Researcher: The target is an archaeal thioredoxin-like fold domain-containing protein, possibly just one domain of it: MKMTTVELYYSDTCLTCHQVRALLMETLPKTVKFKEINTSYPEGKQKASELNIMSVPTVVIDKDVVFVGRVSKDELLKELSLRK

The starting binder is a nanobody: EVQLLESGGGLVQPGGSLRLSCAASGFISLRHALSWVRQAPGKGPEWVSGISVGDGKTYYADSVQGRFTISRDNSKNTLYLQMNSLRAEDTAVYYCARFVIVYDDGRLTFQLLASRGQGTLVTVSS

This is the structural model for those sequences.
């Protein structure tokens, strides 16, 4: 049985990342595992590079880069429903 | 993970037609675009055409506008490129690829994701 994982890639200097974090915290069902990856530090930067993430905020769902920049609540919910 | 497999290439005379296919396996996000990219011998990759998964809008490079038609069969998870009025400069290996739609400050751009297939060779020669 595989839980859906949602990852937010962010940086310490990214003001818009706070808005996306708030949306994710409000919207994600409790059945989804949520992680945050800080690209200001070497480990987070390396993880972002492996997925070719060039800007933040970036939302990754199960290793798939889905949202880069702005995130719509309706699109997020639809994406999650299609992935179960 | 999404895997992409191109087919349909071959040798064709100038003015001829070919139809390329790309079979996709796995889930493809509504925030992605599926595209054809080609690489001629000794040259860098050139984006050819794309289709947005979410709304089905199609896009073409100027060099192929009016000659090539991109389409997608959602039921078979297959991308097509119909190539008409082929020219020698269309000779290339054709790859299908996924792009993520980037929304930044009112602008829409596309960013290449890591996955693409092995490609299919199209040769246009007399």
């Amino acid at each position: 049985m595989k839980m859906t994982t949602v990852e937010l890639y962010y940086s310490d200097t990214c003001l818009t990342c706070h808005q996306v974090r708030a949306l994710l915290m409000e919207t994600l069902p409790k059945t989804v595992k949520f992680k945050e990856i800080n690209t200001s530090y070497p480990e987070g930067k390396q993880k972002a590079s492996e997925l070719n993430i060039m800007s933040v905020p970036t939302v990754v769902i199960d290793k798939d880069v889905v949202f880069v920049g702005r995130v719509s609540k309706d699109e997020l919910l639809k994406e999650l429903s299609l992935r179960k | 993970e999404v895997q992409l497999l191109e087919s349909g290439g071959g040798l064709v005379q100038p003015g001829g037609s070919l139809r390329l296919s790309c079979a996709a396996s796995g889930f493809i996000s509504l925030r992605h675009a599926l595209s054809w990219v080609r690489q001629a011998p000794g040259k860098g990759p050139e984006w050819v055409s794309g289709i947005s998964v979410g709304d089905g809008k199609t896009y073409y490079a100027d060099s192929v506008q009016g000659r090539f038609t991109i389409s997608r069969d959602n039921s078979k998870n297959t991308l097509y490129l119909q190539m008409n009025s082929l020219r020698a400069e269309d000779t290339a290996v054709y790859y299908c690829a996924r792009f993520v739609i980037v929304y930044d400050d009112g602008r829409l751009t596309f960013q290449l994701l890591a996955s693409r297939g092995q490609g299919t060779l199209v040769t246009v020669s007399s």

Where do they meet?

Modeller: Numbering each chain sequentially, rather than by an antibody scheme, the binder's CDR1 lies against a target helix bearing Glu75, Lys78, Glu79, Leu82 and Arg83, and reaches the strand running from Asp64 to Val68. CDR3 also covers that strand, along with the target's loop residues Asn52, Met54 and Arg70. Every structure and binding effect we discuss is a computational prediction, not a measurement.

Researcher: What outcome would you anticipate from H32K, in CDR1?

Modeller: A large decline in predicted binding. The binder's His32 hydrogen-bonds to the backbone of target Val65, and with lysine the binder cannot be placed reliably. A long, charged side chain may be unable to reproduce the ring's bonding geometry.

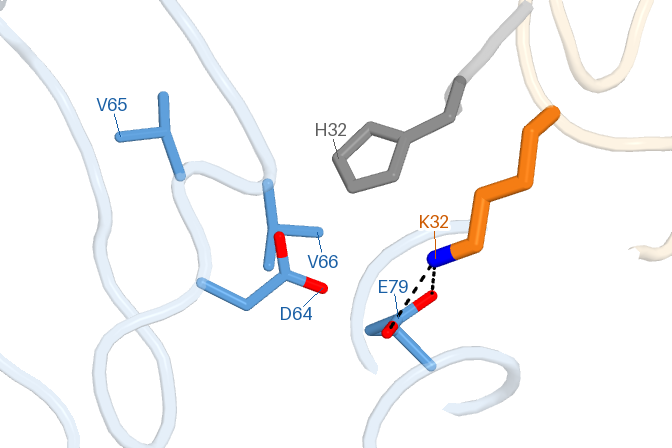
H32K is shown with the old side chain gray, the new one orange, and target residues Asp64, Val65, Val66 and Glu79 blue. Dashes in these pictures mark polar contacts in a single prediction; some don't hold up in repeat predictions, and the text doesn't count them.

Researcher: After F27I, also in CDR1, does the binder bind more or less avidly?

Modeller: More avidly, the predictions suggest, so this becomes the baseline. Phe27 rests against the target's Glu79, Leu82 and Arg83, while Ile27 keeps Leu82 and Arg83. Binder Leu30 gains a hydrogen bond from its backbone to target Glu79, and binder Arg31 trades contact with target Val66 for a bond to Val68's backbone. The smaller side chain may let the loop settle better.

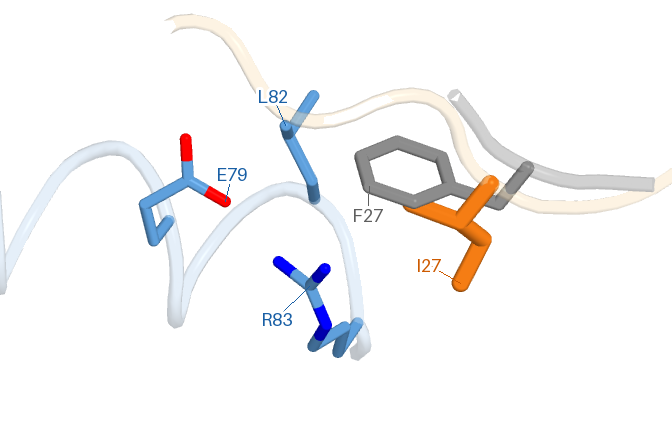
F27I is shown beside target Glu79, Leu82 and Arg83.

Researcher: Would binding suffer with V100P, in CDR3?

Modeller: Yes, it is predicted to suffer. Val100 touches both Val65 and Val68 on the target strand, whereas proline reaches only Val68, probably leaving this hydrophobic patch less well covered.

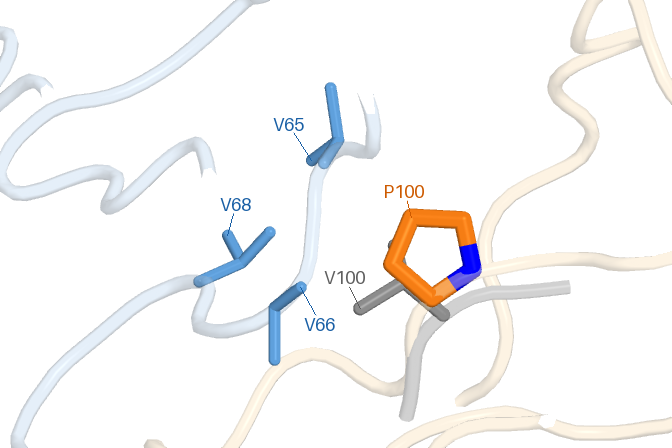
V100P is shown with target Val65, Val66 and Val68.

Researcher: What would you expect from S29N, in CDR1?

Modeller: A steep fall in computed binding. Ser29 hydrogen-bonds to Glu79 on the target helix, and asparagine leaves no dependable bound arrangement. It is polar too, but perhaps too large here.

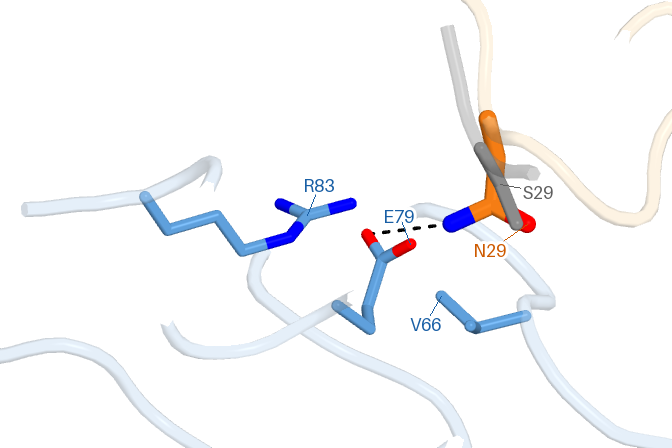
S29N appears with target Val66, Glu79 and Arg83.

Researcher: Is binding tighter or weaker after H32F?

Modeller: Much weaker, as modelled, and the binder's placement becomes uncertain. Phenylalanine keeps a ring but cannot make histidine's hydrogen bond to the target's Val65 backbone. Taken with lysine, this suggests the position needs both shape and polarity.

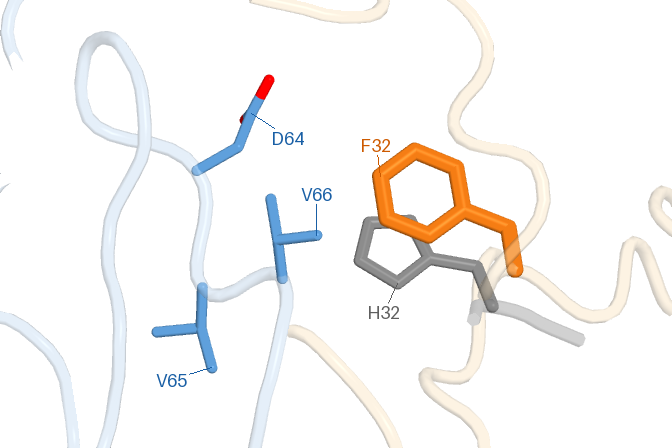
H32F is drawn with target Asp64, Val65 and Val66.

Researcher: Would L113P, in CDR3, hurt binding?

Modeller: Yes, predicted binding drops. Leu113 leans on target Val65, while proline makes no lasting contact with the target. Losing that hydrophobic contact is a likely cause, though proline may also constrain the loop.

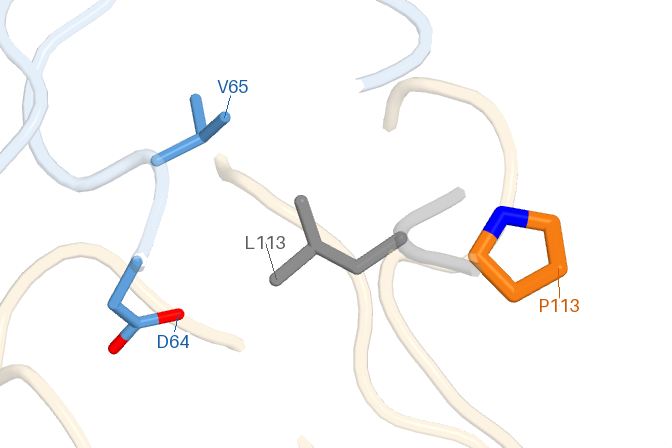
L113P is shown beside target Asp64 and Val65.

Researcher: What do you anticipate for D105Q, in the same loop?

Modeller: Essentially no change in predicted binding, so the baseline keeps Asp105. Neither side chain consistently touches the target, which presumably explains why removing the charge matters so little.

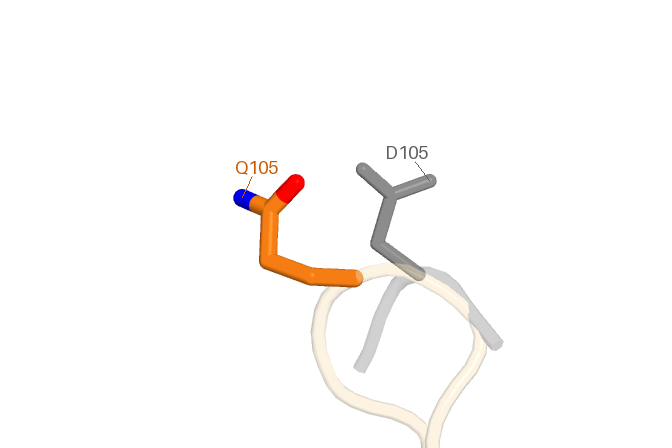
D105Q is shown with the old binder laid onto the new pose and no target residue near enough to draw.

Researcher: Does V100R make the binder more or less avid?

Modeller: Less avid, by the predictions. Arginine keeps valine's contact with target Val65, loses Val68, and hydrogen-bonds to the backbones of target Leu51 and Asn52, with the binder sitting differently. The new bonds apparently do not make up for a compact fit against the strand.

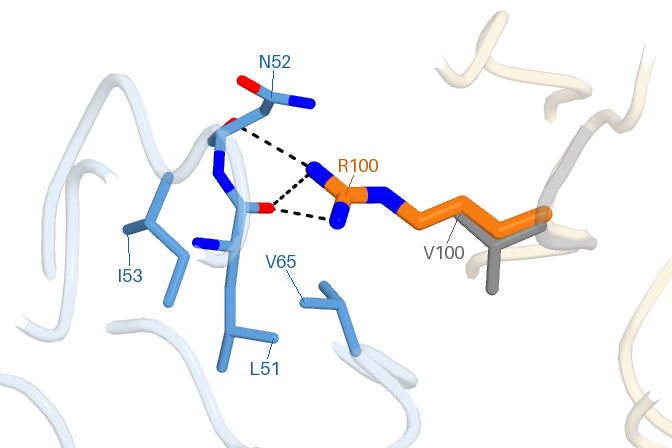
V100R is shown with target Leu51, Asn52, Ile53 and Val65, the old binder overlaid on the new pose.

Researcher: If the next step is I28F, in CDR1, does binding suffer?

Modeller: Yes, it is expected to. Either residue only grazes target Leu82, but binder Ile27 loses its own contact with Leu82, and binder Arg31 loses its bond to the target's Val68 backbone. The bulkier ring seems to disturb its neighbours.

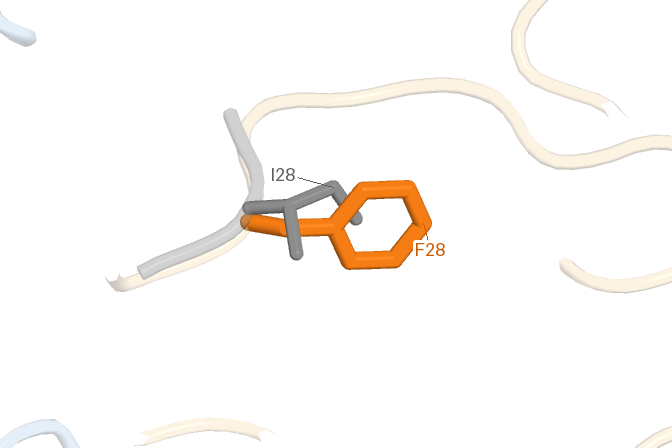
I28F is shown with no target residue within drawing range.

Researcher: What outcome would R31I give, in CDR1?

Modeller: A large predicted decline. Arg31 lies against target Phe67, hydrogen-bonds to the backbones of Val68 and Arg70, and forms a salt bridge with Glu75. Isoleucine touches the target's Val66, Phe67 and Glu75 but makes none of those polar links, which is probably the main cost. Binder His32 gains a bond to the target's Val66 backbone, while binder Leu30 loses contact with target Lys78.

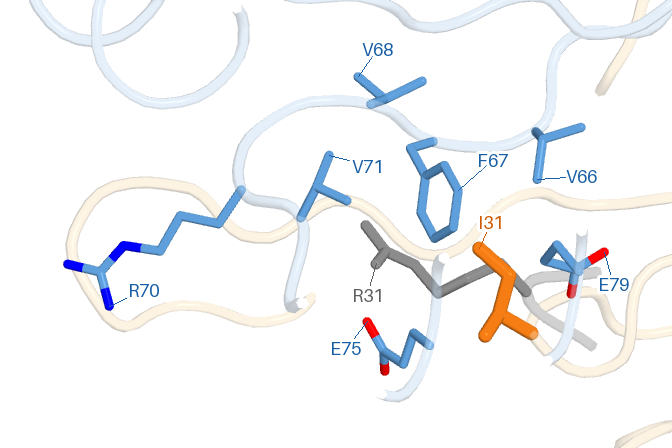
R31I appears among target residues including Phe67, Val68, Arg70 and Glu75.

Researcher: After S29Y, is the hold stronger or weaker?

Modeller: Far weaker in the predictions, with no trustworthy placement of the binder. Tyrosine has a hydroxyl, like the serine that bonds to target Glu79, but carries it on a long, bulky ring. As with asparagine, size is a plausible problem.

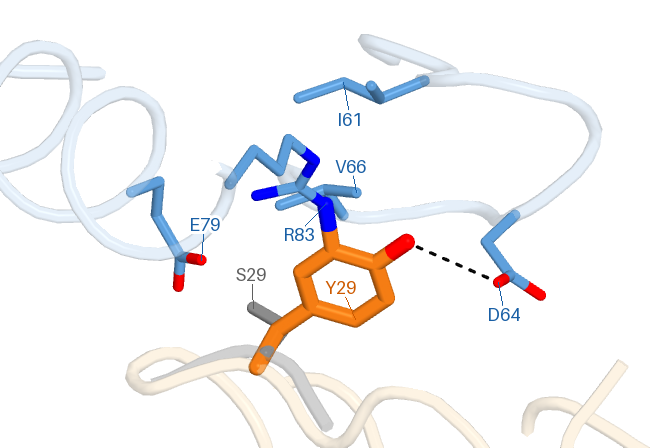
S29Y is drawn with target Ile61, Asp64, Val66, Glu79 and Arg83.

Researcher: Would Q111R, in CDR3, cost any binding?

Modeller: No, it is predicted to hold steady, and the baseline keeps Gln111. Glutamine hydrogen-bonds to the backbone of target Asn52, whereas arginine rests on target Met54. The exchange may be roughly even.

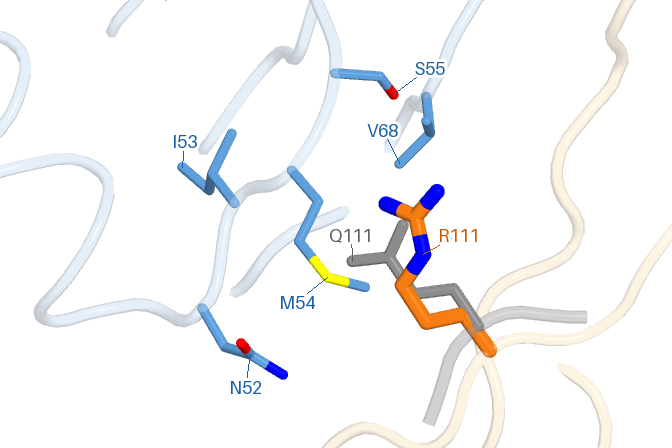
Q111R is shown with target Asn52, Ile53, Met54, Ser55 and Val68.

Researcher: What would you anticipate from R31H?

Modeller: A sharp decline in modelled binding. Histidine touches target Phe67 and Glu75 and hydrogen-bonds to Glu79, and binder Tyr103 gains contact with target Arg70. Yet the salt bridge to Glu75 and the bonds to the target's Val68 and Arg70 backbones disappear, as with isoleucine. Arginine's reach and charge seem hard to replace.

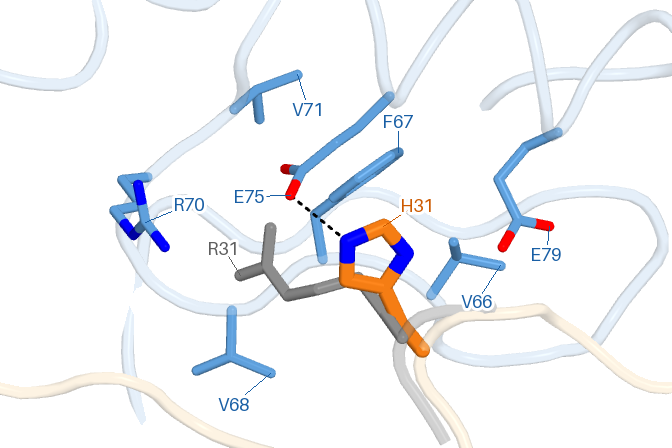
R31H appears with target residues including Phe67, Val68, Arg70, Glu75 and Glu79.

Researcher: With V100Y, does it bind more or less avidly?

Modeller: Much less avidly, as computed. Tyrosine keeps target Val68 but loses Val65. Binder Arg31 also loses its bonds to the target backbone and binder Val102 leaves Val68, although binder Ser29 picks up target Val66. The large ring probably disrupts the seating of both loops.

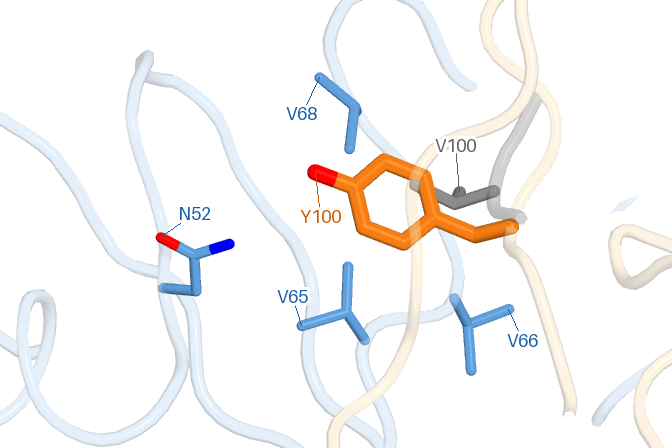
V100Y is shown beside target Asn52, Val65, Val66 and Val68.

Researcher: Would binding suffer from L30I, in CDR1?

Modeller: No, it is predicted to improve, and the change joins F27I in the baseline. Like leucine, Ile30 touches target Lys78 and bonds through its backbone to Glu79, but it also contacts Glu75. Binder Arg31 now nestles against Glu75 too. Branching nearer the backbone may suit this face of the helix.

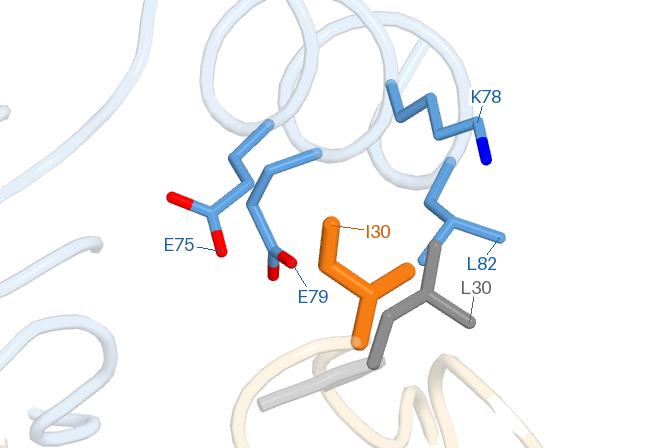
L30I is drawn with target Glu75, Lys78, Glu79 and Leu82.

Researcher: What do you expect from I27M?

Modeller: A decline in predicted binding, so Ile27 stays. In this baseline it touches only target Arg83, while methionine reaches Leu82 as well. The contacts do not explain the drop.

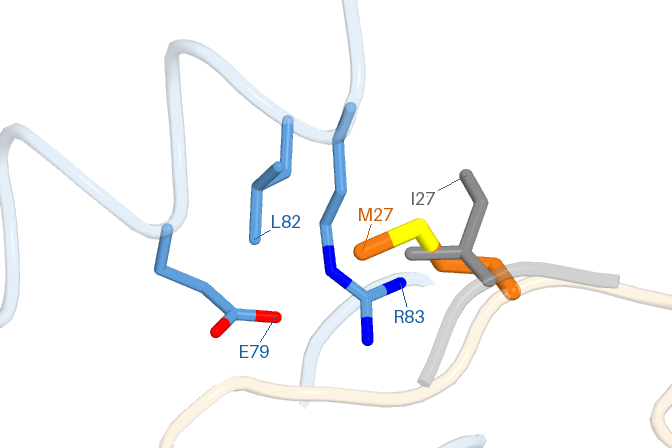
I27M is shown with target Glu79, Leu82 and Arg83.

Researcher: Which design comes out best overall?

Modeller: F27I+L30I, which is predicted to bind far better than the start, with moderate confidence in its modelled interface: EVQLLESGGGLVQPGGSLRLSCAASGIISIRHALSWVRQAPGKGPEWVSGISVGDGKTYYADSVQGRFTISRDNSKNTLYLQMNSLRAEDTAVYYCARFVIVYDDGRLTFQLLASRGQGTLVTVSS

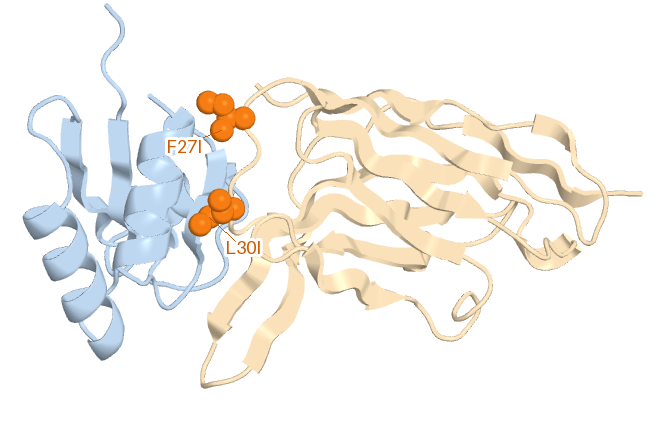
The whole final complex is shown with the target pale blue, the binder pale orange and the F27I+L30I side chains as orange spheres.

Researcher: So what does this target want from a binder?

Modeller: Along the target helix, the predictions favor compact, branched hydrophobic side chains, with binder Ile27 against Arg83 and Ile30 against Glu75 and Lys78. They also favor keeping CDR1's polar residues: a small Ser29 for target Glu79, a long, positive Arg31 for target Glu75 and the backbones of Val68 and Arg70, and His32 for the target's Val65 backbone. Every replacement tried at those polar positions lowers predicted binding greatly.

On the target strand, they favor modest aliphatic side chains over Val65 and Val68, supplied by the binder's Val100, Val102 and Leu113. Binder Arg98 pairs with target Asp64, and binder Tyr103 bonds backbone to backbone with Val68, though these, like Val102, go untested. Binder positions 105 and 111 tolerate the change tried at each.

The predictions argue against proline at binder positions 100 and 113, arginine at 100, methionine at 27, and phenylalanine or tyrosine where tried at 27, 28, 29, 32 and 100. New contacts alone are no guarantee, since the favored changes are small adjustments of shape that leave the existing polar links intact.